# Mutating a nanobody against a plasmid stabilization system protein

The site on this target, a plasmid stabilization system protein from Alphaproteobacteria, poses a mixed chemical problem. Its helices display glutamates, which are costly to bury without polar partners, beside alanines, a valine, a methionine and a tyrosine, which offer nonpolar surface. A nanobody has to accommodate both at close range.

Target sequence: MAFRLTPQAEMDIEEIASFIAVDSPSAAAGWYEKMLRRCRRLGEMPGLGVSRPEVRGGLRSLAAGNSLILYRQAADGAAEIVRVVHGARKWQDLLDG

Starting nanobody: QLQLVESGGGLVQAGGSLRLSCTASGFTATMGWFRQGPGKEREFVASISRTGGTTYYADSVKGRFTISRDNAKNTLYLQMNSLKSEDTAVYYCAALRFRSGRREPRPSDVIYWGKGTRVTVSS

Co-folded model of the target and the binder:
């Protein structure tokens, strides 16, 4: 199965990678490639994460290092990555926008 | 530490075209172009996300300039068509903090600057 990024998830990933790149472009590259591998894994195994009905029906989350991937399985079977949150940020507020 | 090196600047007649390139020494996320004309402050021209899925252009260049990138070569491009005398400037490659979704990128959003390449458009 495939995955795809929403526009907001793409922006989340780029923002985090840019933050890491201030200190280390090579660490940013490693983080970015690892994140894409995690998203591909969710496309192969959509049930890997934890269901989050308390936030939004159909939403799931997967912890990935210091990041949290928020996603859902789309009607076509693909994993749709909705948000990527880094650190201890209050990700629930990010979904309300 | 990241280095950005621009090339492709030069003298061109109004109505002409020019293609700028910028090679990065390592990984970049969002990249963009800024320019500084004579007696002016540095201003935003265009930006592109790492995937190429999100692009943003200053109003003054929309429809004439196209930003693109080749991540396998760590290279950013700016195709400039229908050039005008007011496009005369030093053009700077930039690695940006990705914030353009909220507003047009500013010089304060730049993490790393290139050295600049001069474009002169003659009448």

All structures and changes in binding described here come from computation, and none has been measured. Residues are numbered sequentially along each chain, not by an antibody scheme. Each mutant is made from, and compared with, the best design so far.

## Arg50 to Glu

The binder's Arg50 lies against the target's Tyr32 and makes a backbone hydrogen bond to its Glu14. With Glu here, predicted binding is far weaker. No reliable bound arrangement emerges, plausibly because the mutation puts a negative charge beside Glu14.

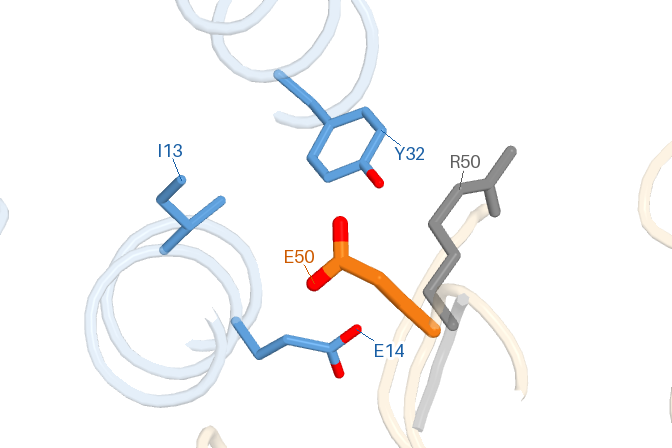
Arg50 to Glu, overlaid on the earlier pose, with the old side chain gray, the new one orange, and target Ile13, Glu14 and Tyr32 blue. Dashes in these pictures mark polar contacts in a single prediction; only those that persist from model to model count as bonds in the text.

## Phe27 to Leu

Phe27 of the binder covers a helical patch of target Ala17, Ala28, Ala29 and Tyr32. Changing it to Leu greatly weakens predicted binding and leaves the nanobody's placement uncertain. Leucine is still hydrophobic, but these small alanines probably need a broad ring to cover them.

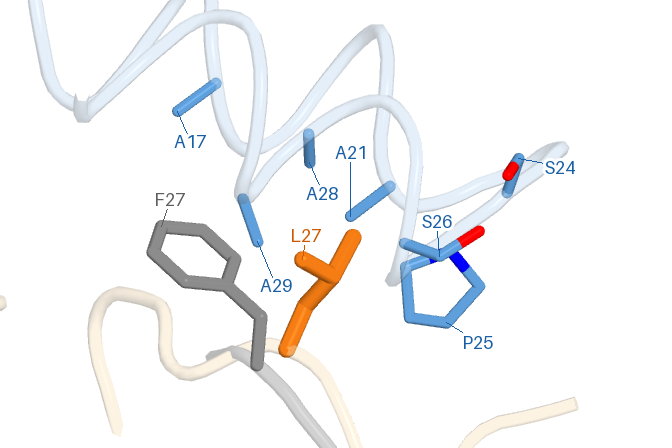
Phe27 to Leu, overlaid on the earlier pose, near target Ala17, Pro25, Ala28 and Ala29.

## Arg50 to Ser

This mutant puts a small, neutral residue in place of binder Arg50, the partner of target Glu14 and Tyr32. Predicted binding is much weaker, with no dependable complex. Since serine also fares badly, repulsion cannot be the whole explanation at this position: arginine's length, positive charge or both seem to matter.

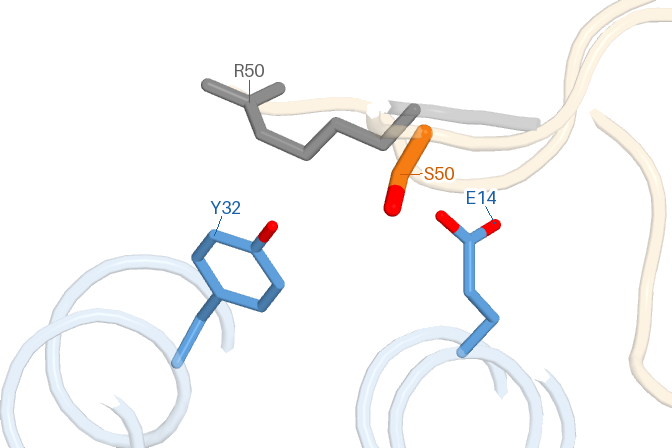
Arg50 to Ser, superimposed on the earlier pose, with target Glu14 and Tyr32.

## Phe98 to His

Binder Phe98 rests on target Met11 and Glu15. With His, predicted binding is essentially unchanged, and the starting design stays. The smaller, more polar ring keeps Glu15 but leaves Met11, suggesting that the methionine contact is dispensable in this design.

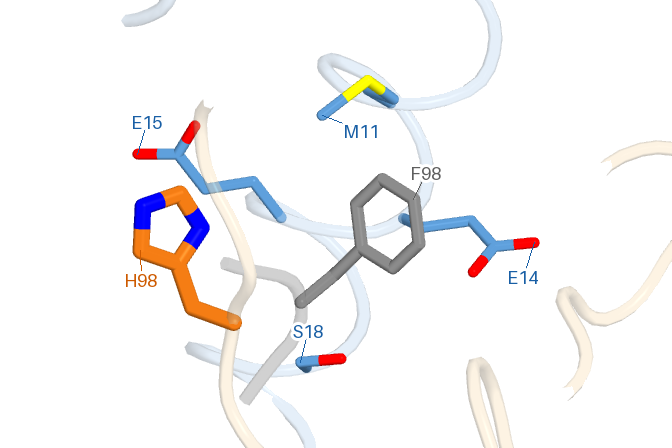
Phe98 to His, with target Met11, Glu14, Glu15 and Ser18.

## Thr30 to Tyr and Phe98 to Tyr

Binder Thr30 hydrogen bonds to target Glu14 through both backbone and side chain, while Phe98 touches target Met11 and Glu15. Making both tyrosine strengthens predicted binding, and the pair is carried forward.

Tyr30 only grazes Glu14, but Tyr98 spreads over target Met11, Glu14 and Glu15 and makes a backbone hydrogen bond to Ser18. Elsewhere, binder Ser49 and Arg97 reach target Glu14 and Phe19 respectively, while binder Phe27 leaves Ala17. Broader packing may explain the gain, though neither mutation can be credited alone.

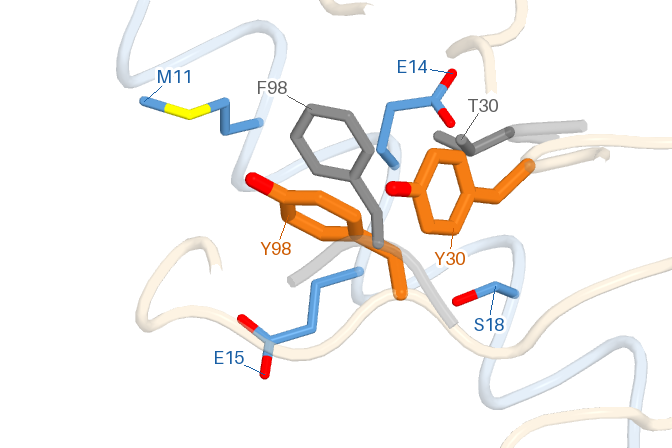
Thr30 to Tyr and Phe98 to Tyr, with target Met11, Glu14, Glu15 and Ser18.

## Ser49 to Tyr

The binder's Ser49 now sits against target Glu14. Predicted binding is stronger with Tyr, making this the best design so far. The ring touches both Met11 and Glu14, binder Phe27 regains target Ala17, and binder Thr51 gains a hydrogen bond to target Tyr32. The larger side chain may help seat the surrounding interface.

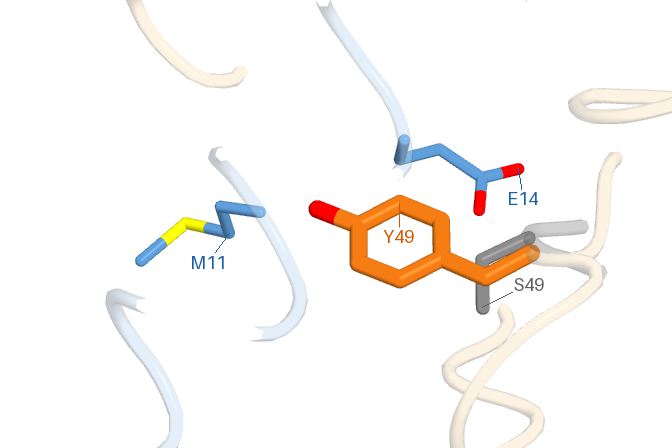
Ser49 to Tyr, beside target Met11 and Glu14.

## Arg97 to Phe and Ile111 to Val

Binder Arg97 contacts target Phe19, and binder Ile111 covers target Ala21 and Val22. The mutant with Phe and Val has weaker predicted binding and is dropped. Phe97 reaches Ser18 as well as Phe19, whereas Val111 keeps only Val22. Either the lost charge or the reduced nonpolar cover could be responsible.

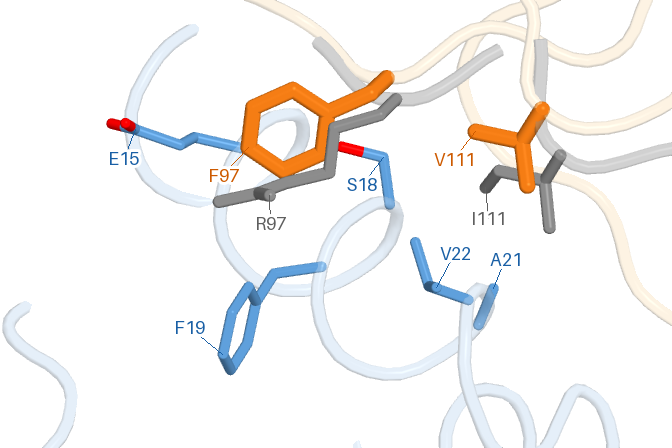
Arg97 to Phe and Ile111 to Val, with target Ser18, Phe19, Ala21 and Val22.

## Phe27 to Leu in the Tyr49 design

In the current design, binder Phe27 spans target Ala17, Ala28, Ala29 and Tyr32, as it does at the start. Leu again makes predicted binding far weaker, and no convincing complex forms. The same result in two backgrounds supports a need for the ring's size or flat shape.

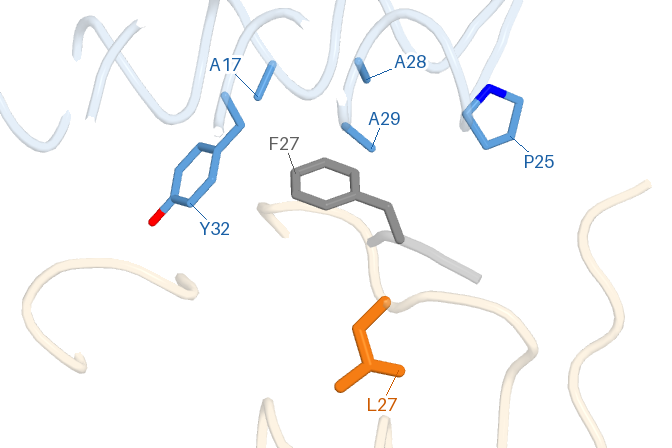
Phe27 to Leu, overlaid on the earlier pose, with target Ala17, Ala28, Ala29 and Tyr32.

## Tyr49 to Ile

Binder Tyr49 lies across target Met11 and Glu14. Replacing it with Ile gives stronger predicted binding, and the mutation is kept. Ile49 touches only Glu14, so the contacts do not explain the gain. A compact, branched hydrophobic group may simply fit better.

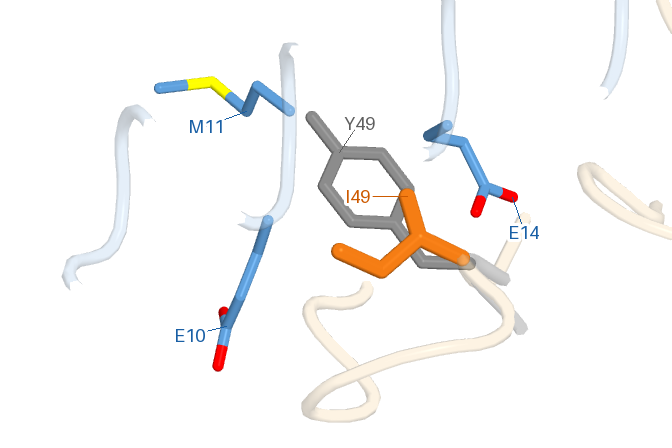
Tyr49 to Ile, with target Glu10, Met11 and Glu14.

## Ile49 to Lys

Lysine replaces the binder's Ile49, which leans on target Glu14. Predicted binding weakens sharply, and the nanobody cannot be placed with confidence. A nearby acid does not guarantee a salt bridge, and this position may be too enclosed for a long, charged side chain.

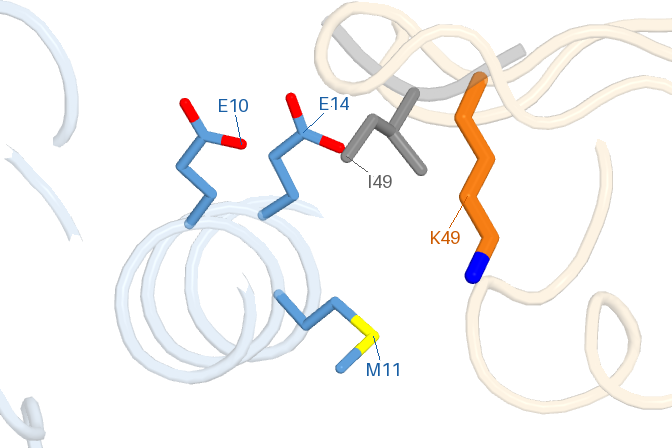
Ile49 to Lys, superimposed on the earlier pose, with target Glu10, Met11 and Glu14.

## Tyr98 to Phe and Ile111 to Tyr

Binder Tyr98 contacts target Met11, Glu14, Glu15 and Ser18, while binder Ile111 now reaches only target Val22. With Phe98 and Tyr111, predicted binding is stronger, and both are carried forward.

Phe98 preserves every contact of the tyrosine, including the backbone hydrogen bond to Ser18. Tyr111 covers Ala21 as well as Val22, although binder Arg97 leaves target Phe19. The wider cover at 111 is a plausible cause, but the paired mutations leave that unproven.

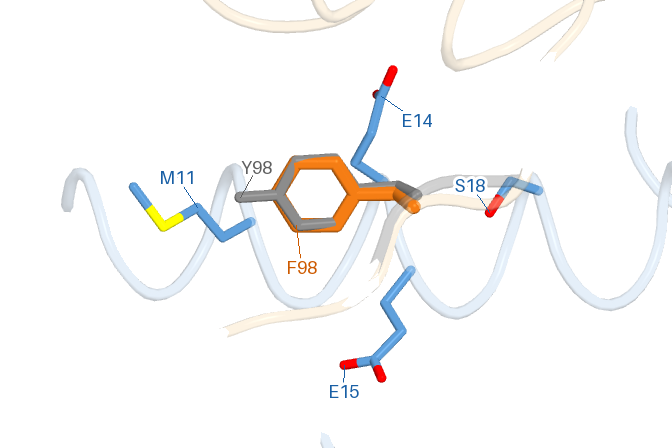
Tyr98 to Phe, with target Met11, Glu14, Glu15 and Ser18.

## Tyr111 to Phe

This mutation removes the hydroxyl from binder Tyr111, which rests on target Ala21 and Val22. Predicted binding stays about the same, so Tyr remains. Phe111 holds both contacts, though binder Phe27 slips off target Ala17. The hydroxyl appears to add little.

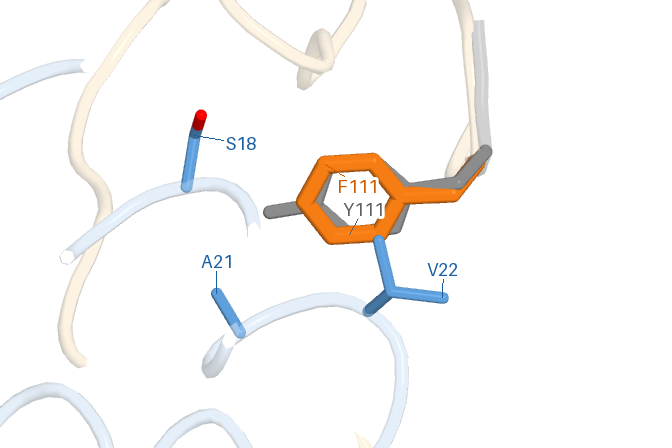
Tyr111 to Phe, beside target Ser18, Ala21 and Val22.

## Ala29 to Gln and Thr51 to Ile

The binder's Ala29 sits against target Ala17 and Ser18, and its Thr51 both touches and hydrogen bonds to target Tyr32. Together, Gln and Ile weaken predicted binding and are discarded.

Yet contacts multiply. Gln29 hydrogen bonds to target Glu14 and reaches Tyr32, while Ile51 meets target Leu5, Glu10, Ile13 and Tyr32 and makes a backbone hydrogen bond to Glu14. The hydrogen bond to Tyr32 disappears, however, as does binder Phe27's contact with Ala17. Those losses, or crowding, may outweigh the additions.

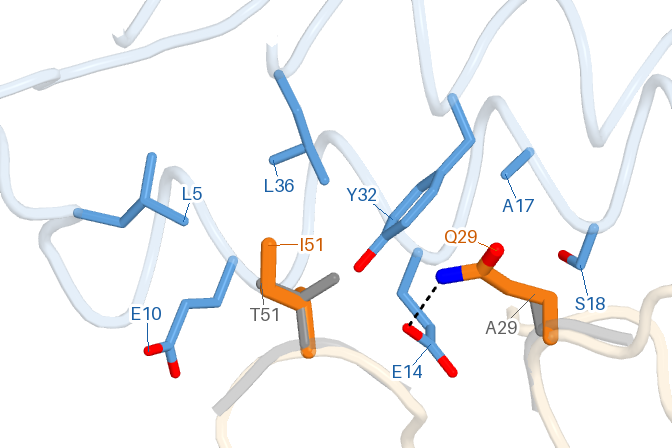
Ala29 to Gln and Thr51 to Ile, with target Leu5, Glu10, Glu14, Ala17, Ser18 and Tyr32.

## Tyr30 to Thr and Ile49 to Ser

Binder Tyr30 and Ile49 both press on target Glu14, and Tyr30 also makes a backbone hydrogen bond to it. Restoring the original Thr and Ser leaves predicted binding weaker. Thr30 recovers its side-chain hydrogen bond and Ser49 still touches Glu14, but binder Thr51 loses target Tyr32 entirely. One or both larger residues probably support that neighboring interaction.

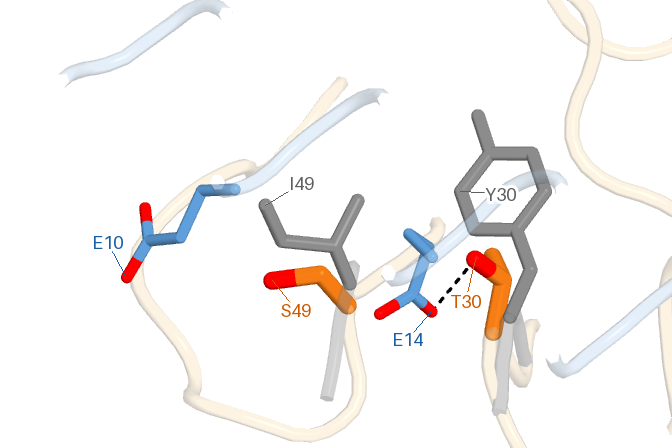
Tyr30 to Thr and Ile49 to Ser, with target Glu10 and Glu14.

## Tyr30 to Arg

Here only binder Tyr30, lying against target Glu14, is changed. Predicted binding is weaker with Arg. The backbone hydrogen bond survives, but the packing goes and no salt bridge replaces it, which suggests that the ring serves better here than a positive charge.

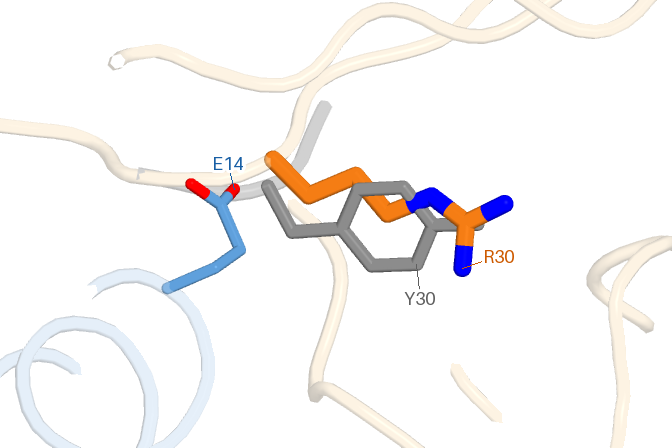
Tyr30 to Arg, beside target Glu14.

## Thr51 to Lys and Arg99 to Gly

Binder Thr51 hydrogen bonds to target Tyr32, whereas binder Arg99 merely brushes target Glu15. Substituting Lys and Gly makes predicted binding much weaker. Lys51 only skims target Leu5, Glu14 and Tyr32, and Gly99 makes no lasting contact. Losing the Tyr32 bond is a likely cost, though glycine could also loosen its loop.

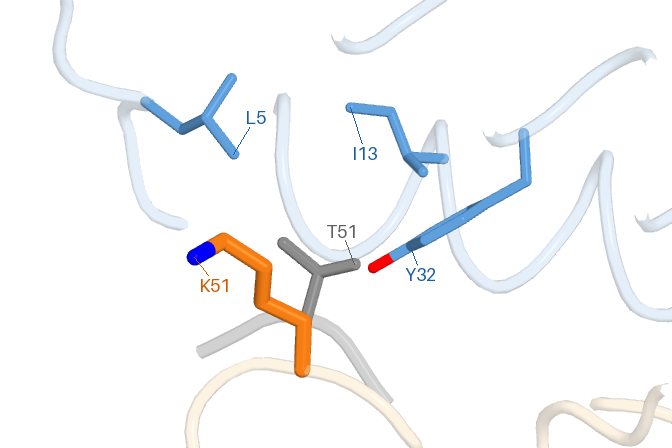
Thr51 to Lys, with target Leu5, Ile13 and Tyr32.

## Phe98 to Arg

Binder Phe98 covers target Met11, Glu14 and Glu15, with a backbone hydrogen bond to Ser18. With Arg, predicted binding is far weaker, so Phe stays. Only the Met11 contact is lost, and histidine gives that up without penalty in the starting design. The cost may therefore lie in losing the ring or partly burying a charge.

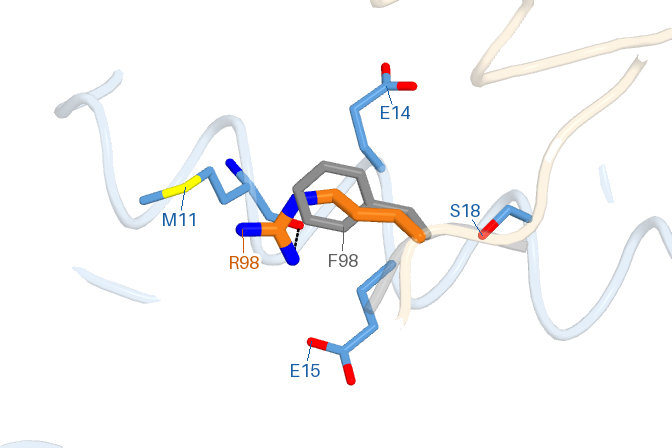
Phe98 to Arg, with target Met11, Glu14, Glu15 and Ser18.

## The final design

The best design overall is the one produced by Tyr98 to Phe and Ile111 to Tyr. Its net mutations are Thr30 to Tyr, Ser49 to Ile and Ile111 to Tyr, since position 98 has returned to Phe. Its predicted binding is far stronger than the starting nanobody's, and its interface is modelled with confidence.

Final sequence: QLQLVESGGGLVQAGGSLRLSCTASGFTAYMGWFRQGPGKEREFVASIIRTGGTTYYADSVKGRFTISRDNAKNTLYLQMNSLKSEDTAVYYCAALRFRSGRREPRPSDVYYWGKGTRVTVSS

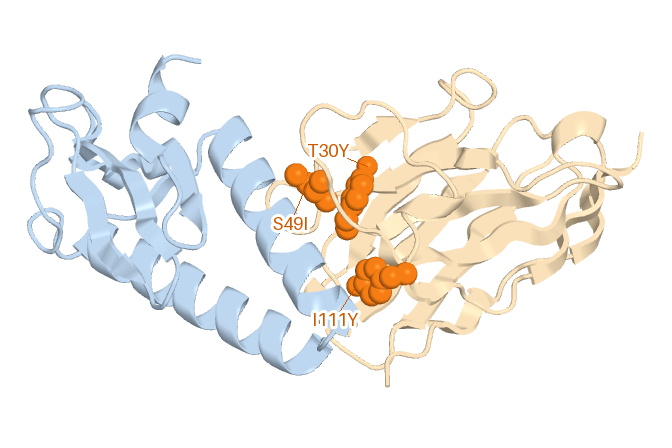
The final complex, with the target pale blue, the binder pale orange and side chains that differ from the start as orange spheres.

## What this target wants from a binder

The predictions favor aromatic rings over the target's small nonpolar residues: binder Phe27 on Ala17, Ala28, Ala29 and neighboring Tyr32, and Tyr or Phe at binder position 111 on Ala21 and Val22. Around target Glu14, they favor uncharged packing from binder Tyr30, Ile49 and a ring at 98, with backbone hydrogen bonds from positions 30 and 50 supplying polar partners. They also favor keeping binder Arg50 against target Tyr32 and, on the less direct evidence of paired mutations, a small binder Ala29 and a Thr51 that can hydrogen bond to that tyrosine.

The predictions argue against shrinking Phe27 to Leu, replacing Arg50 with a short or acidic residue, or adding positive charge at 30, 49 or 98 merely because glutamates are close. On this site, shape and fit appear to count for more than extra contacts or simple charge matching.